Shaping a minibinder for an archaeal MIP18 family-like protein

A surface that mixes oily and charged side chains poses a double problem: a binder must cover the nonpolar atoms without stranding nearby charges away from water. The target here, an archaeal MIP18 family-like domain-containing protein, offered such a surface to a helical minibinder.

Target sequence: MLDVLSSWQEPHGSGTIAESGALKAMQADDDGSVRIKVTPARAHCPCCLLDLIDLRNALQKKRKISSAFIEVEGIPDVHRWTSSINE

Starting binder: PAEIILIFAREFKKREPQNADLIDRLIAVVEEEGGLTREQVDRTLEGEHSPNARRVRRDFYAIINFANN

Modelled complex:
């Protein structure tokens, strides 16, 4: 869970999502629900969207995580991004 | 939406060359039909039950949703 987030590389080479500032918030509930809030490095980048889909999938593979939700903020069309990632 | 789907699908192919054959099958559908629906993904990948095929299906569902919204 936290080891995934602490090591996840931002796709444009700025380091981890925590180091780059892309990771804005994180909440883990006792029932295994995880919600994270991110700002992608670029608003018009296919690789950013695909990377966040991969992040959600990696989180959901962890034994203690029952569900993962990634909320996008800080760019245009956040609902488009959020709904697509959590599809 | 067909143009958006193709842009994202080509990026997906670059990220996952091991899945290029499956991704190319779906790109061909987009080019032939002018778009892509979830039903067309399911039909195109029918019988493909590997972890790789599940990843391709999941990512294309996301791409379709992004293109349509």
């Amino acid at each position: 869970m936290l080891d995934v987030l602490s090591s996840w590389q931002e796709p444009h080479g700025s380091g981890t999502i925590a180091e780059s500032g892309a990771l804005k918030a994180m909440q883990a509930d006792d029932d295994g629900s995880v919600r994270i809030k991110v700002t992608p490095a670029r608003a018009h980048c296919p690789c950013c969207l695909l990377d966040l889909i991969d992040l959600r999938n990696a989180l959901q593979k962890k034994r203690k995580i029952s569900s993962a939700f990634i909320e996008v903020e800080g760019i245009p069309d956040v609902h488009r991004w959020t709904s697509s990632i959590n599809e | 939406p067909a143009e958006i789907i193709l842009i994202f699908a080509r990026e997906f192919k670059k990220r996952e060359p091991q899945n290029a054959d499956l991704i190319d099958r779906l790109i061909a559908v987009v080019e032939e039909e002018g778009g892509l629906t979830r039903e067309q993904v399911d039909r195109t990948l029918e019988g493909e039950h590997s972890p790789n095929a599940r990843r391709v299906r999941r990512d294309f569902y996301a791409i379709i949703n992004f293109a349509n919204n």

All structures and outcomes were computed rather than measured, with each design judged at its predicted interface. Each variant was built on the running best and replaced it only if it fared better. Mutations were always in the binder.

The first variant changed Phe66 to Tyr and Ala67 to Val, both in helix 4. Phe66 had rested against target Leu49, Arg80, Trp81 and Ser84, while Ala67 only grazed Arg80. The pair lowered predicted affinity and was dropped. Tyr66 lost a backbone hydrogen bond to Arg80, and Val67 made no lasting contact. Either mutation may have unsettled the helix.

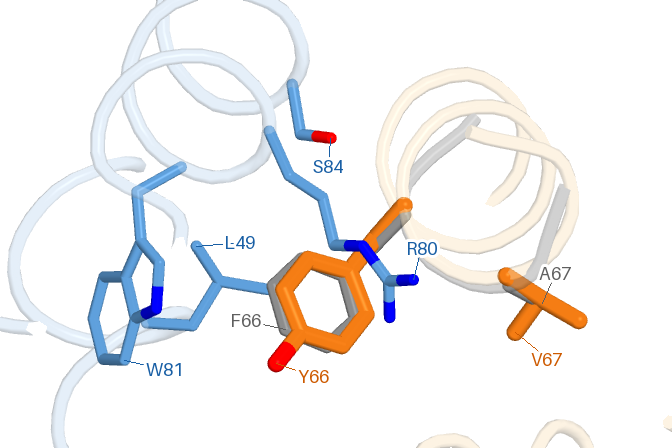
Phe66 to Tyr and Ala67 to Val, with old side chains gray, new ones orange, and target Leu49, Arg80, Trp81 and Ser84 blue. Throughout, dashed lines are the polar contacts of just the one model drawn; the discussion ignores those that don't recur across predictions.

Next came Glu16 to Asp and Phe66 to Leu. Glu16, in a loop, had sat near the like charge of target Asp54, and Phe66 against target Leu49 and Trp81. This binder was predicted to grip far worse. No reliable pose emerged to explain why, although leucine offers less packing surface than a ring.

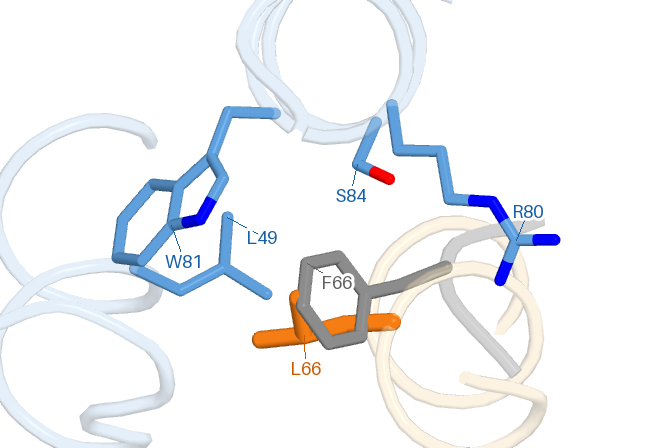
Phe66 to Leu beside target Leu49, Arg80, Trp81 and Ser84.

Arg15 to Met was paired with Asn65 to Lys. Arg15, in helix 1, had formed salt bridges with target Asp51 and Asp54, and Asn65, in helix 4, had hydrogen-bonded to target Ser83 and Ser84. The mutations hindered modelled binding. The binder shifted, placing Met15 on target Cys45, Pro46 and Cys47, and Lys65 on Ser84. That packing probably failed to repay the lost polar bonds.

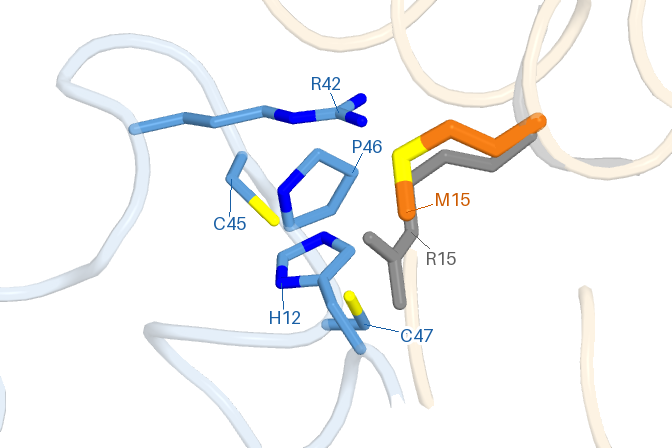
Arg15 to Met near target Cys45, Pro46 and Cys47, with the old binder laid onto the new pose.

Phe8 to Tyr came with Arg38 to Asn. Phe8, in helix 1, had covered target Pro46 and Leu49, while Arg38, in helix 3, had paired with target Glu87. The target was expected to find this a looser partner. Its placement was uncertain, but a buried hydroxyl and a missing salt bridge were plausible costs.

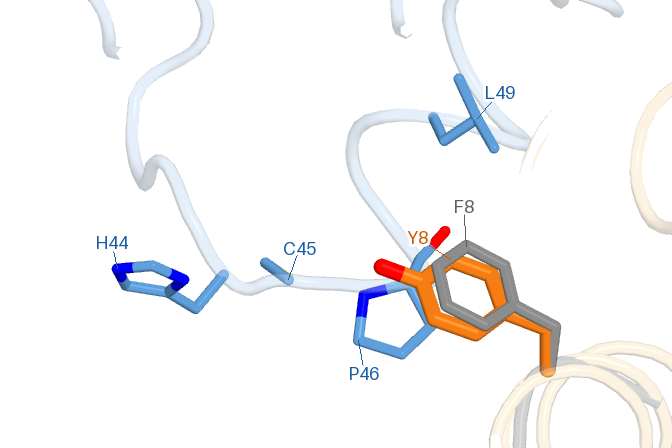
Phe8 to Tyr near target Pro46 and Leu49, laid onto the earlier pose.

Glu11 to Leu and Ala62 to Gln followed. Glu11, in helix 1, had touched target Pro46, Cys47 and Leu50, and Ala62, in helix 4, had met target Ile53. Predicted affinity fell sharply. The binder had no dependable placement, so crowding by the larger glutamine remained only a guess.

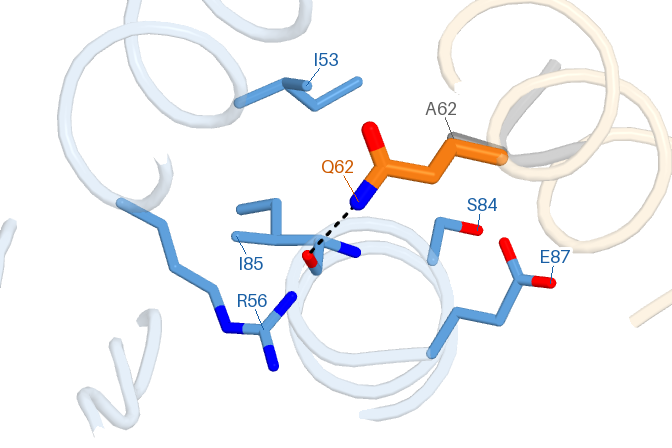
Ala62 to Gln near target Ile53, Arg56 and Ser84.

Phe8 to Arg and Arg38 to Pro replaced the ring on target Pro46 and Leu49 and the partner of target Glu87. The modelled grip was far worse, with no trustworthy pose. Arginine may have suited the oily patch poorly, and proline might have strained helix 3.

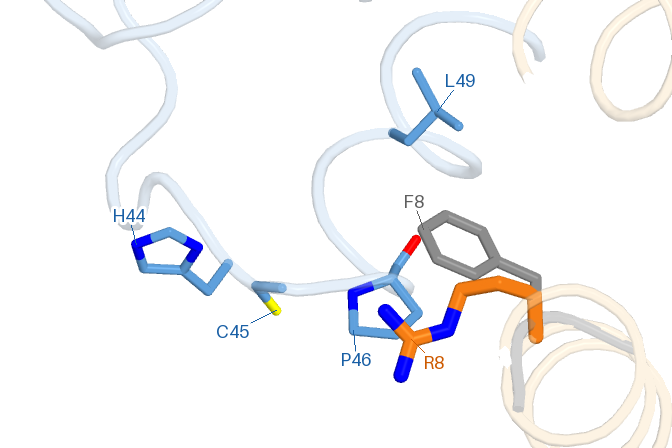
Phe8 to Arg near target Pro46 and Leu49, laid onto the earlier pose.

Phe66 to His was combined with Asn69 to Glu. Phe66 had lain against target Leu49 and Trp81, and the terminal Asn69 had brushed target Arg80. The pair greatly hindered predicted binding. The pose was unresolved, but a smaller, more polar ring probably matched Leu49 and Trp81 less well.

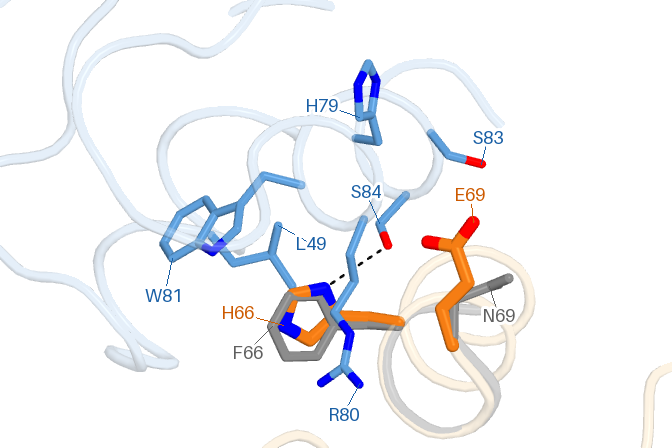
Phe66 to His and Asn69 to Glu near target Leu49, Arg80 and Trp81.

Asp59 to Pro and Phe66 to Trp both altered helix 4. Asp59 had faced the like charge of target Asp54, and Phe66 had adjoined target Leu49 and Trp81. The target was expected to find this a tighter partner, and it became the running best. Trp66 kept the old contacts and also reached target His44, Cys45 and Pro46, while Pro59 skimmed target Ile53. Wider packing, relief of repulsion or both could have helped.

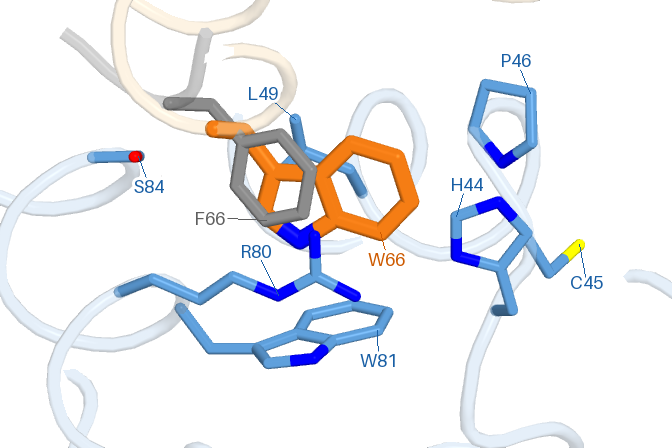
Phe66 to Trp among target His44, Pro46, Leu49 and Trp81.

Ile7 to Ser and Phe8 to Gly altered helix 1. Both residues had touched target Pro46, and Phe8 also covered Leu49, Leu50 and Ile53. Computed affinity dropped steeply. Ser7 and Gly8 scarcely reached the target, suggesting a costly loss of nonpolar burial.

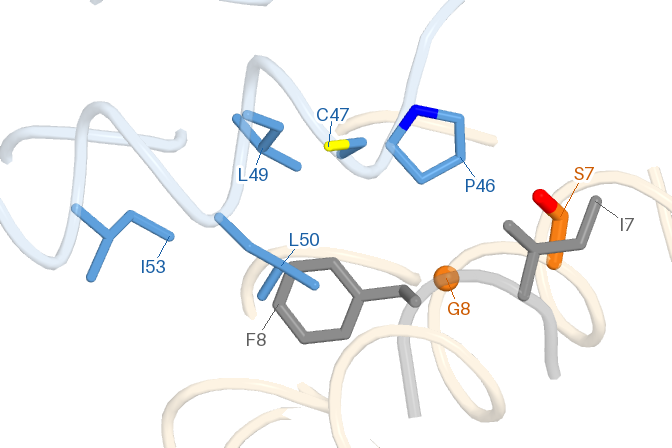
Ile7 to Ser and Phe8 to Gly near target Pro46, Leu49 and Leu50.

Phe12 to Arg came with Trp66 to Tyr. Phe12, in helix 1, had leaned on target Leu50, and Trp66 had spanned from target His44 to Trp81. This binder was predicted to grip better, and both mutations were kept. Arg12 still touched Leu50 and added a salt bridge to target Asp54, which may have outweighed the narrower reach of Tyr66, now on target Leu49, Arg80 and Ser84.

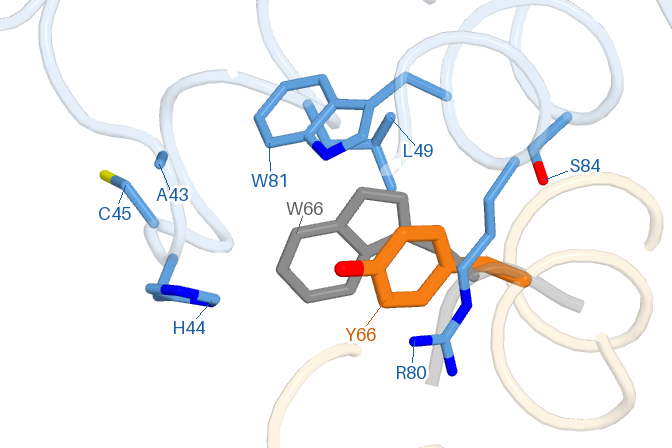
Trp66 to Tyr near target Leu49, Arg80, Trp81 and Ser84.

Phe8 to Asn was joined by Asn65 to Lys. Phe8 had covered target Pro46, Leu49 and Leu50, and Asn65 had bonded to target Ser83 and Ser84. The pair hindered modelled binding. Lys65 traded the Ser84 hydrogen bond for a salt bridge with target Glu87, while Asn8 made only glancing contact, probably leaving the oily patch poorly covered.

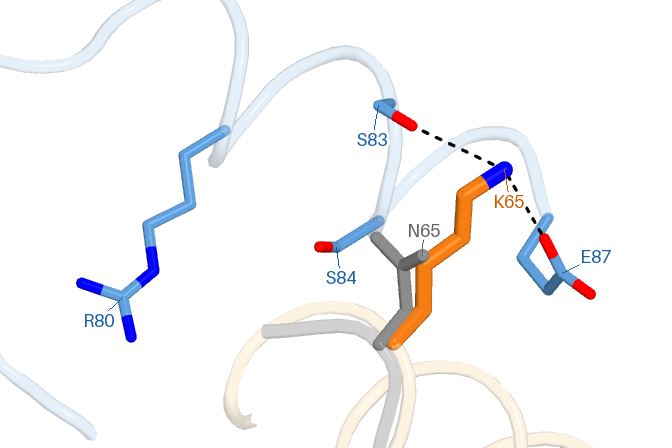
Asn65 to Lys near target Ser83, Ser84 and Glu87.

Arg15 to Glu and Tyr66 to Phe came next. Arg15 had bridged target Asp51 and Asp54, and Tyr66 had rested on target Leu49, Arg80 and Ser84. The prediction was a far looser partner. Without a credible pose, the reversed charge and the missing hydroxyl could not be weighed separately.

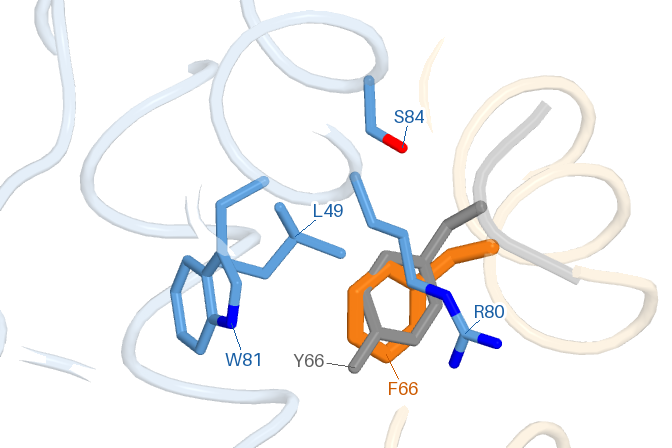
Tyr66 to Phe near target Leu49, Arg80, Trp81 and Ser84.

His49 to Asp was then tried with Tyr66 to Phe. The binder's His49, in a loop, had no lasting target contact, whereas Tyr66 had backbone hydrogen bonds to target Arg80 and Ser84. Predicted affinity fell greatly. Asp49 stayed out of contact, and Phe66 gained target Trp81 but lost the Ser84 bond. These modest changes did not explain so large a fall.

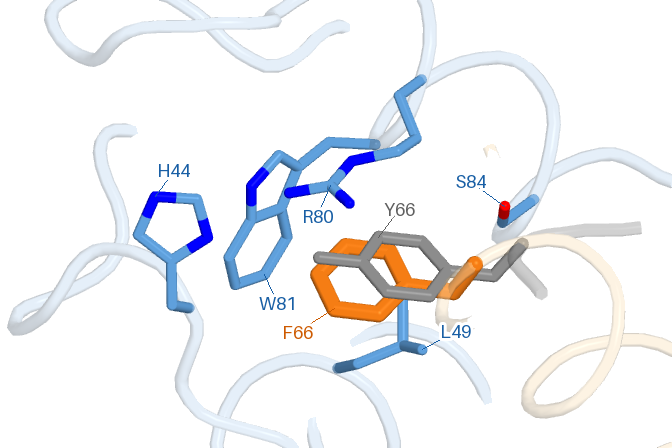
Tyr66 to Phe near target His44, Leu49, Arg80 and Ser84.

Arg15 to Lys accompanied Asn69 to Glu. Arg15 had paired with target Asp51 and Asp54, and Asn69 had grazed target Arg80. The modelled grip was far worse. Glu69 settled against Arg80, but Lys15 bridged only Asp54, perhaps because lysine's compact charged group spans two acids less readily.

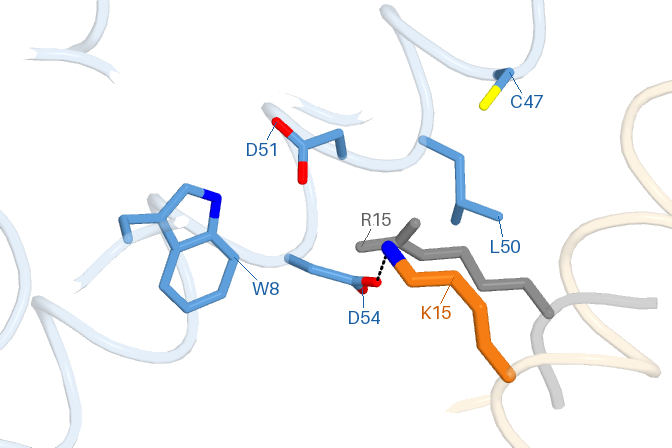
Arg15 to Lys near target Leu50, Asp51 and Asp54.

Arg15 to Glu was combined with Pro59 to Val. Arg15 had held the same two target aspartates, and Pro59 had touched target Ile53. The pair greatly helped predicted binding and was carried forward. The binder shifted, so that Glu15 paired with target Arg42 and hydrogen-bonded to the Cys47 backbone, while Val59 met target Leu50. Finding a positive partner likely made the reversed charge workable, and removing proline may have steadied helix 4.

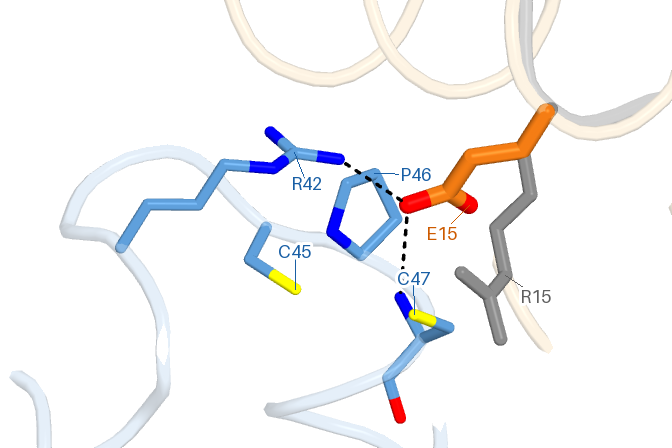
Arg15 to Glu near target Arg42, Pro46 and Cys47, with the old binder laid onto the new pose.

Ile4 to Glu came with Arg58 to His. Ile4, in helix 1, had leaned on target Arg80, while Arg58, in helix 4, had touched target Leu50 and paired with Asp54. The target was expected to find this a far looser partner. Glu4 bridged to Arg80 and His58 bonded to target Asn57, but the binder moved, giving up helix 1 contacts with target His44 and Cys45. Those losses and the broken Arg58 bridge probably outweighed the gains.

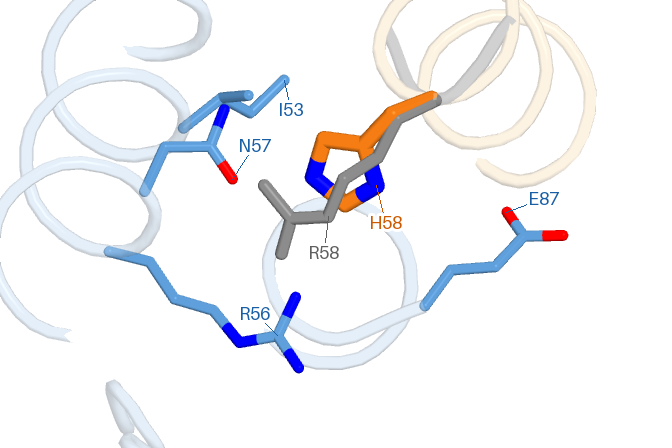
Arg58 to His near target Ile53 and Asn57, with the old binder laid onto the new pose.

The overall best carried Phe12 to Arg, Arg15 to Glu, Asp59 to Val and Phe66 to Tyr. It had a confidently modelled interface and was predicted to bind far better than the start.

Final binder: PAEIILIFARERKKEEPQNADLIDRLIAVVEEEGGLTREQVDRTLEGEHSPNARRVRRVFYAIINYANN

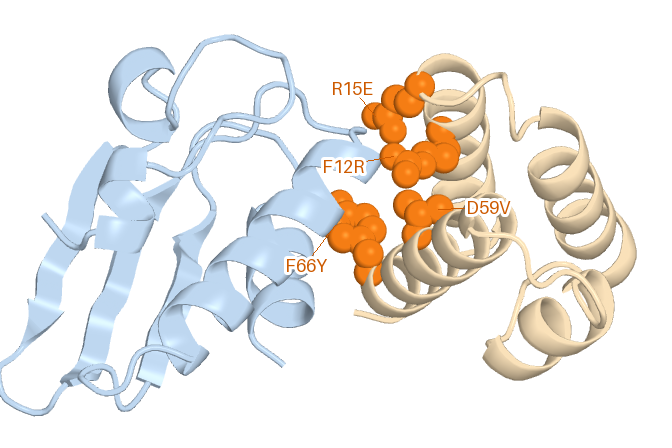
The final complex, with the target pale blue, the binder pale orange and the changed side chains as orange spheres.

The predictions favored a nonpolar centre edged by matched charges. In the best design, binder Phe8 covered target His44, Cys45 and Pro46, while compact Val59 and Ala62 met target Leu50 and Leu49. Position 66 suited a large aromatic ring, with tyrosine ultimately hydrogen-bonding to target Asp77 and Trp81. At the edges, binder Glu11 and Glu15 paired with target Arg42, Arg58 with target Asp54, and Asn65 bonded to target Ser84 and Glu87. The preferred charge at position 15 appeared to depend on the pose and the accompanying mutation. Although paired mutations left individual effects uncertain, the predictions argued against small or polar residues at position 8, leucine or histidine at 66, lysine at 65, and an acid facing target Asp54.